The target is a bacterial GDP-mannose 4,6-dehydratase.

Target sequence: MFNHESPLRGETFVTRKITKAVGRISAGIQSKLTLGNLDASRDWGFAKDYVRGMWLMMQHEQPEDWVLATGVTKTVREFAEQAFSYVNLNWEDYVISSEKYFRPNEVDYLLGDSSKARKQLSWEPSVDFKGLVQIMVDHDINEAKKI

Starting minibinder: QSSVIVVRHEGIRVEIRFSEYGPDAEAALEELIREVREELASGPPNPARARRTVEFFERVLEKLREREQ

This is the structural model for those sequences.
Amino acid sequence: MFNHESPLRGETFVTRKITKAVGRISAGIQSKLTLGNLDASRDWGFAKDYVRGMWLMMQHEQPEDWVLATGVTKTVREFAEQAFSYVNLNWEDYVISSEKYFRPNEVDYLLGDSSKARKQLSWEPSVDFKGLVQIMVDHDINEAKKI
Amino acid sequence: QSSVIVVRHEGIRVEIRFSEYGPDAEAALEELIREVREELASGPPNPARARRTVEFFERVLEKLREREQ
Repeated sequence: MFNHESPLRGETFVTRKITKAVGRISAGIQSKLTLGNLDASRDWGFAKDYVRGMWLMMQHEQPEDWVLATGVTKTVREFAEQAFSYVNLNWEDYVISSEKYFRPNEVDYLLGDSSKARKQLSWEPSVDFKGLVQIMVDHDINEAKKI
Repeated sequence: QSSVIVVRHEGIRVEIRFSEYGPDAEAALEELIREVREELASGPPNPARARRTVEFFERVLEKLREREQ
């Protein structure tokens, strides 16, 4: 399993569920998207930024403990809004939030503190939230064309 | 949703919050591993670091592949 969002793993991951729906809705083969708790928050980052961070760690003179994370949280609502906006759609026309999909005791405080890596390795994510969403939506628009 | 991977190798520990879409993460890791292996074969300035780098990235790649199953 990828620890990052991926088309191969993404049908159970909320980010991929959203971008897959955007691609399919844009292609006219899906009409609605049902999600769980829209207010759940996550730290979402781009995999190539983490690969670069790991490279910098290995150039560091001593073995140490590191955390790589963007340090920015966004809600599922914000992800959906951005993904639908990217294709000029209003997410409110398509997204339904259902308590059936709420996870019991869902709290995501997996926000990582990457300040050590930023200070000691000069590591910074190169893809911001908007860019990440664009990458994922573009991929799934193309995937929907293959249906 | 698991967006965290922890890798430990030879005194290095990294915790990575992978909550991003990145379809070529494995490809990027494979390319880096190949490049460092070529450097090892040609006599790098710090062979121990180059070897440790390859081994660490191989462990990361293994973790990524295991989670795909």

All structures here are computed, so every effect on binding is a prediction rather than a measurement.

Tyrosine in place of the binder's Gly11 is predicted to be unfavorable for binding. Both residues only graze the target's Pro63 and Glu64, so the ring adds little. The binder's nearby Val14 loses contact with the target's Trp66 and Leu68, perhaps because the loop leading into its strand needs glycine's flexibility. The starting design remains the parent sequence.

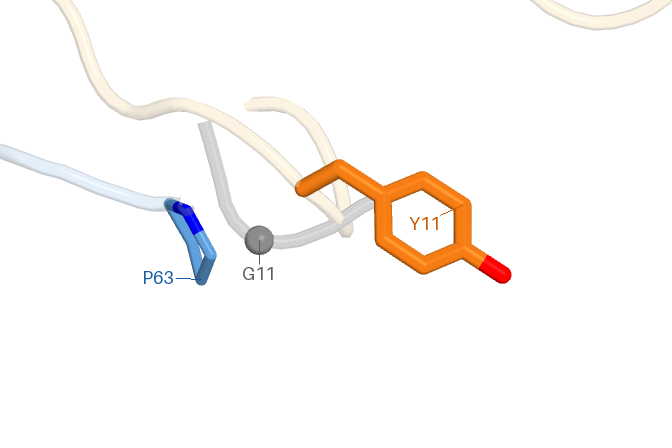
Tyrosine in place of Gly11 near the target's Pro63, with the old side chain gray, the new one orange and target residues blue. Each close-up shows one of several predicted models, with close polar atoms joined by dashes; a bond that most other predictions lack is treated as absent in the text.

When introduced into the binder's first helix, valine in place of Glu26 has essentially no effect on predicted binding. Neither side chain keeps up any contact with the target, which probably explains the indifference. The replacement is not kept.

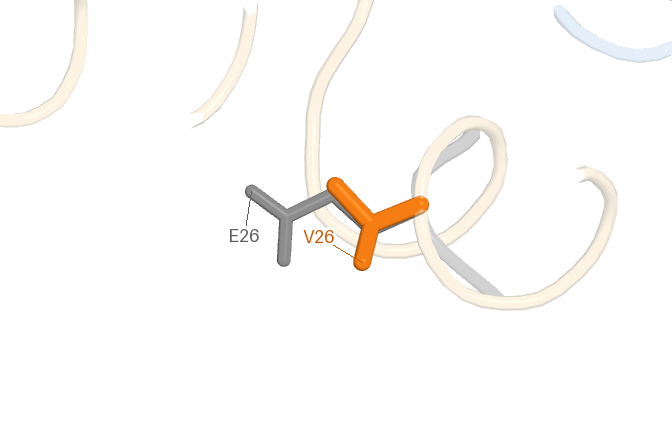
Valine in place of Glu26, with the old binder overlaid on the new pose and no target residue close enough to draw.

If you put alanine in place of the binder's Val14, modeled binding stays about level. Valine reaches from the second strand to the target's Met57, Trp66 and Leu68, while alanine reaches only Met57. The contacts don't explain why this costs so little. Valine stays.

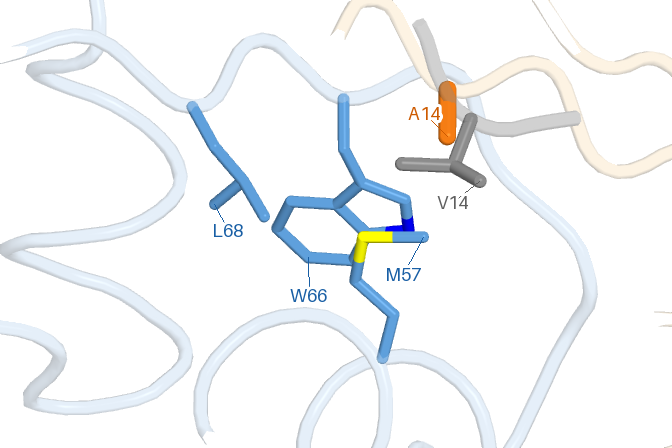
Alanine in place of Val14, with the target's Met57, Trp66 and Leu68.

The next mutant has valine in place of Ser2, methionine in place of Glu15 and glutamate in place of Asp24, and its computed effect on binding is unfavorable. Methionine preserves the backbone hydrogen bonds to the target's Trp66 and Leu68 and adds contact with Leu110, while the new valine finds the target's Val107. But the binder shifts, and its Arg17 leaves the target's Ala69 and Gly112. No single replacement can be blamed, and none is kept.

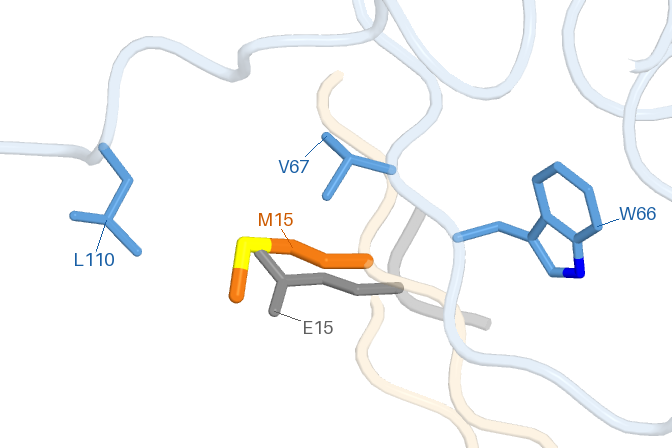
Methionine in place of Glu15, with the target's Trp66, Val67 and Leu110.

With asparagine in place of Ser3, tryptophan in place of Phe57 and isoleucine in place of Glu68, the binding prediction is a large loss. The mutant cannot be placed reliably on the target, so its contacts are unknown. In the parent sequence, Phe57 rests against the target's Met54, Trp55 and Met58. A bulkier ring might crowd that hydrophobic patch, but the other replacements could also be responsible. All are dropped.

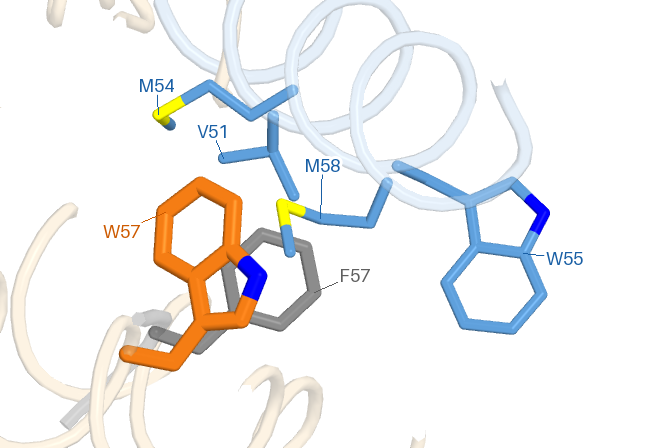
Tryptophan in place of Phe57, overlaid on the earlier pose beside the target's Val51, Met54, Trp55 and Met58.

Should proline be adopted in place of the binder's Ser19, the target is expected to be held much more tightly. Serine, in the loop after the second strand, lies against the target's Trp44. Proline instead meets Ala47 and Tyr50, and the binder's neighboring Phe18 gains the target's Arg42 and Asp43. Proline restricts the backbone, so it may hold this loop in a shape that fits while supplying a small nonpolar surface. This mutant becomes the parent sequence.

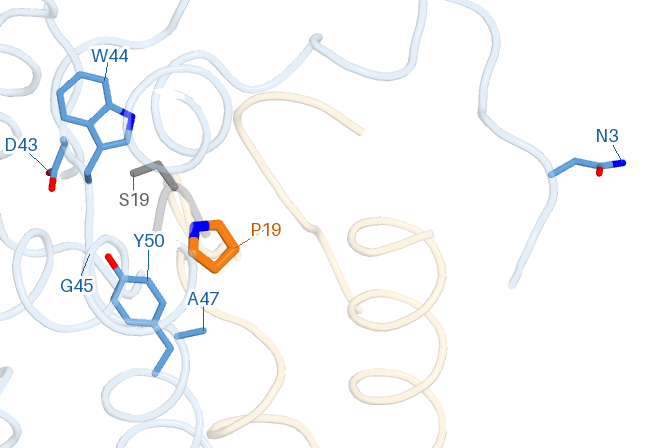
Proline in place of Ser19, with target residues including Trp44, Ala47 and Tyr50.

Together, phenylalanine in place of Arg17, proline in place of Tyr21 and isoleucine in place of Gly22 are predicted to be favorable for binding. Phenylalanine retains the backbone hydrogen bonds to the target's Tyr50 and Leu68 and adds contacts with Asp43, Val67 and Leu111, a largely nonpolar setting that plausibly suits a ring. Proline gives up tyrosine's hydrogen bond to the target's His139 and keeps only Phe46, while isoleucine just brushes the target's Phe13. The credit cannot be divided, and all three join the parent sequence.

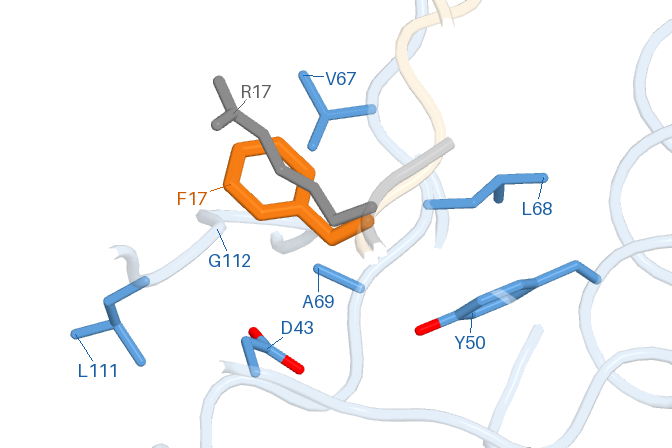
Phenylalanine in place of Arg17, with target residues including Asp43, Tyr50, Val67, Leu68 and Leu111.

When introduced together, leucine in place of Ile12, aspartate in place of Glu20 and arginine in place of Ala25 severely impair modeled binding. The binder moves, and position 12 trades the target's hydrophobic Met58 and Pro63 for Glu64. Position 20 loses its hydrogen bonds to the target's Thr15, Gly45 and Ala47, and arginine only skims the Ala47 that alanine sat against. With the whole pose altered, the cause is hard to locate. The parent sequence stands.

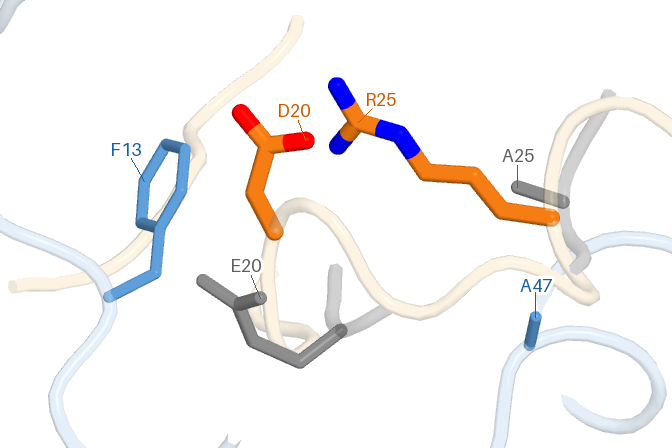
Aspartate in place of Glu20 and arginine in place of Ala25 near the target's Phe13 and Ala47, with the old binder overlaid on the new pose.

If you put phenylalanine in place of Arg13, aspartate in place of Glu15 and glutamine in place of Glu68, predicted binding goes down sharply. In the parent sequence, positions 13 and 15 pair through their backbones with the target's Glu64, Trp66 and Leu68, extending its sheet. In the mutant, both lose contact and the binder repositions. Aspartate is a poor strand former and may contribute, though this mutant doesn't isolate it. Nothing is carried forward.

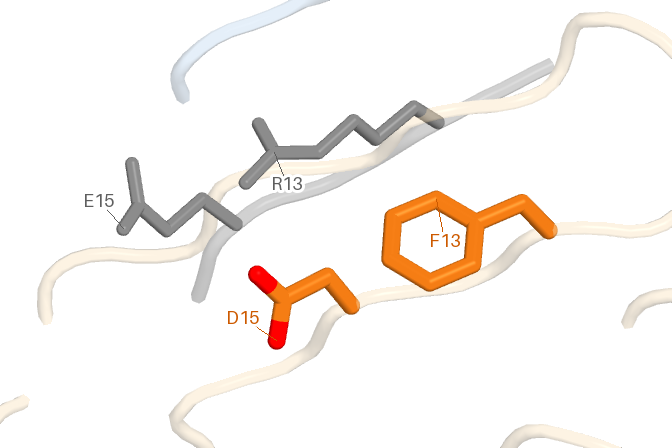
Phenylalanine in place of Arg13 and aspartate in place of Glu15, with the old binder overlaid on the new pose and no target residue within drawing range.

For aspartate in place of the binder's Glu20 on its own, the computed effect on binding is favorable. The shorter residue gives up the target's Thr15 but keeps the backbone pairing with Gly45 and the contacts with Leu132 and Met136. Its side chain hydrogen bonds to the backbone of the target's Ala47, which may settle the loop, and the binder's Pro21 now meets the target's Phe13 and Arg16. The earlier loss with this aspartate therefore probably came from its companions or from the combination. This is the new parent sequence.

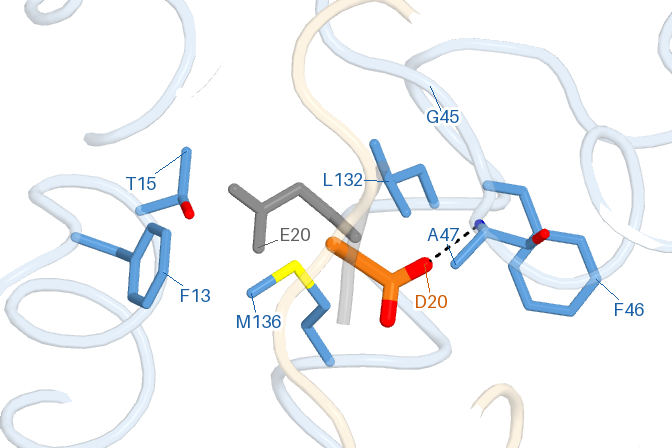
Aspartate in place of Glu20, with target residues including Thr15, Gly45, Ala47, Leu132 and Met136.

With asparagine in place of both Gln1 and Phe18, and leucine in place of Ala25, the binding prediction is a loss. Phe18 spreads across the target's Arg42, Asp43, Trp44 and Leu110. The smaller, polar asparagine retains only Trp44 and the backbone bond to Gly45, and leucine loses alanine's contact with the target's Lys48. The missing ring is a plausible cause, though not tested alone. The mutant is set aside.

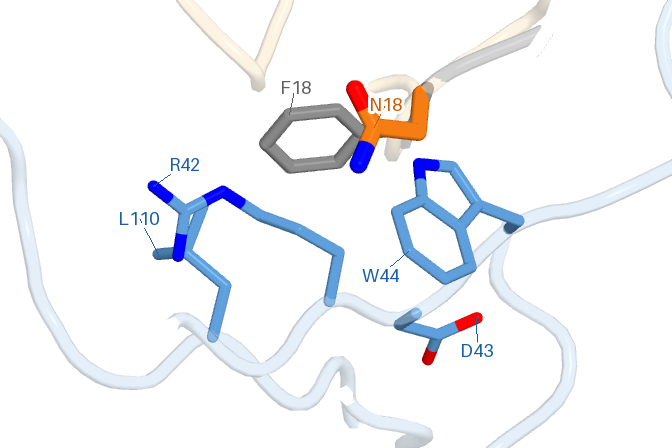
Asparagine in place of Phe18, with the target's Arg42, Asp43, Trp44 and Leu110.

Should arginine be adopted in place of the binder's Ala28, the target is expected to be held about as tightly as before. From the first helix, alanine brushes the target's Lys48, and arginine does little more, also skimming Val51. There seems to be room here for a long side chain but little for it to grip. Alanine stays.

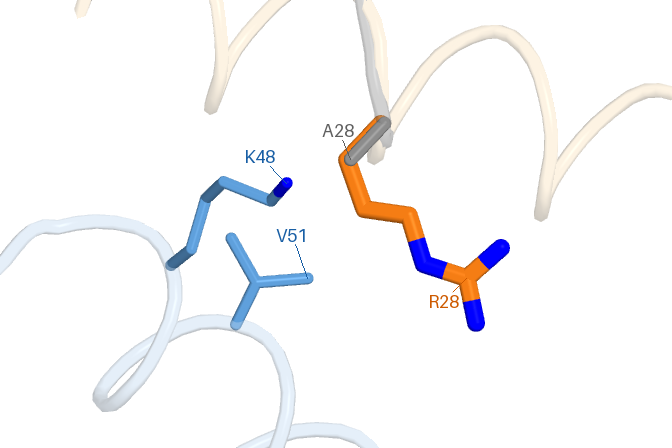
Arginine in place of Ala28, with the target's Lys48 and Val51.

The combination of serine in place of Asp24, glycine in place of Arg67 and aspartate in place of Glu68 is predicted to be unfavorable for binding. Glycine removes a side chain that leans on the target's Phe13 and may loosen the end of the second helix. Serine loses a faint contact with the target's Lys48, and the binder's Pro23 leaves the target's His139. Any of these could matter, and the parent sequence is unchanged.

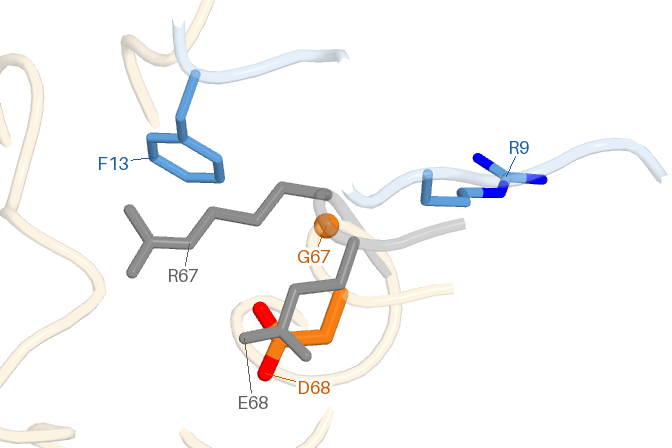
Glycine in place of Arg67 and aspartate in place of Glu68, with the target's Arg9 and Phe13.

When introduced into the binder's first helix, methionine in place of Leu29 impairs modeled binding. It makes fuller contact with the target's Val51 than leucine does. However, the binder's Ile16 loses the target's Leu68, Asp20 trades its side-chain bond to the target's Ala47 for a backbone one, and Pro21 moves from the target's Phe13 to Phe46. The local gain may come at the expense of the loop's fit. Leucine is retained.

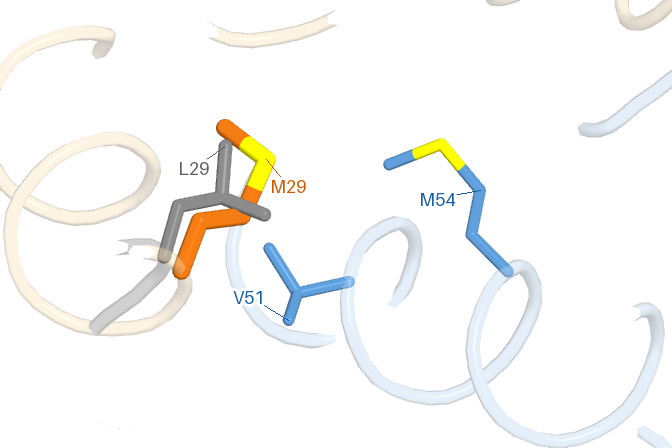
Methionine in place of Leu29, with the target's Val51 and Met54.

If you put tyrosine in place of the binder's Gln1, predicted binding drops steeply. Glutamine makes only glancing contact with the target's Arg103, and tyrosine has no lasting partner. So small a change in contacts doesn't account for the result. Glutamine stays.

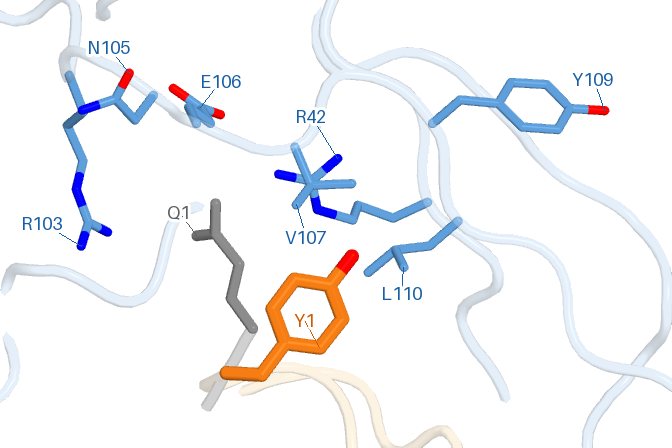
Tyrosine in place of Gln1, with nearby target residues including Arg42, Arg103 and Tyr109.

For aspartate in place of the binder's Ser3, the computed effect on binding is roughly nil. It sits more firmly against the target's Phe13 than serine does, but a carboxylate probably gains little from an aromatic face. It is not adopted.

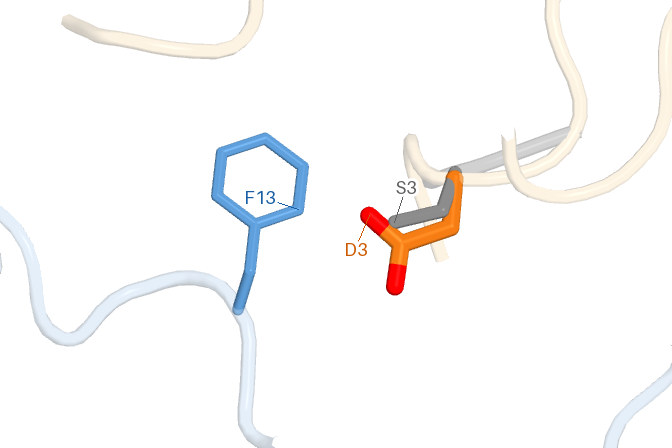
Aspartate in place of Ser3, with the target's Phe13.

The best design overall carries Phe17, Pro19, Asp20, Pro21 and Ile22. Its modeled interface is confident, and it is predicted to bind far better than the starting design.

Final sequence: QSSVIVVRHEGIRVEIFFPDPIPDAEAALEELIREVREELASGPPNPARARRTVEFFERVLEKLREREQ

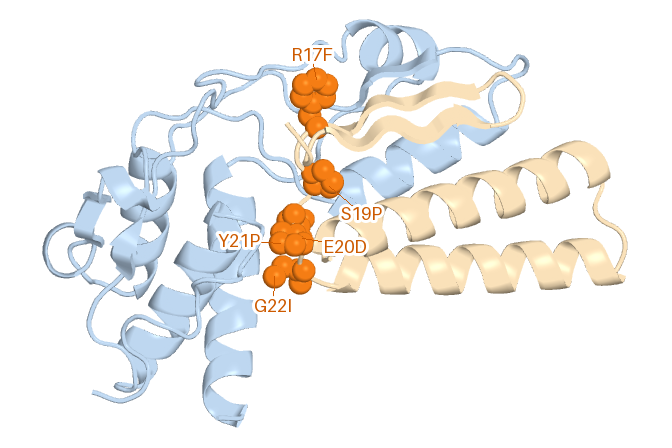
The final complex, with the target pale blue, the binder pale orange and the side chains that differ from the start as orange spheres.

Against this target, the predictions favor a binder whose positions 13 to 17 pair, backbone to backbone, with the target's Glu64, Trp66 and Leu68. Hydrophobic side chains at binder positions 12, 16, 56, 57 and 60 cover the patch around the target's Met54, Trp55 and Met58, although position 14 tolerates alanine.

The gains all lie at the end of that strand and in the following loop. The clearest are proline at 19, against the target's Ala47 and Tyr50, and a short hydrogen-bonding aspartate at 20. Phenylalanine at 17, proline at 21 and isoleucine at 22 are supported only as a group, and the ring at 18 looks worth keeping.

The predictions disfavor tyrosine at binder positions 1 and 11, methionine at 29, and combinations that disturb the strand pairing. Larger side chains at 25 and 57 appear only in losing combinations, so they are suspect but unproven. An added contact appears to help only when the strand and loop stay well seated.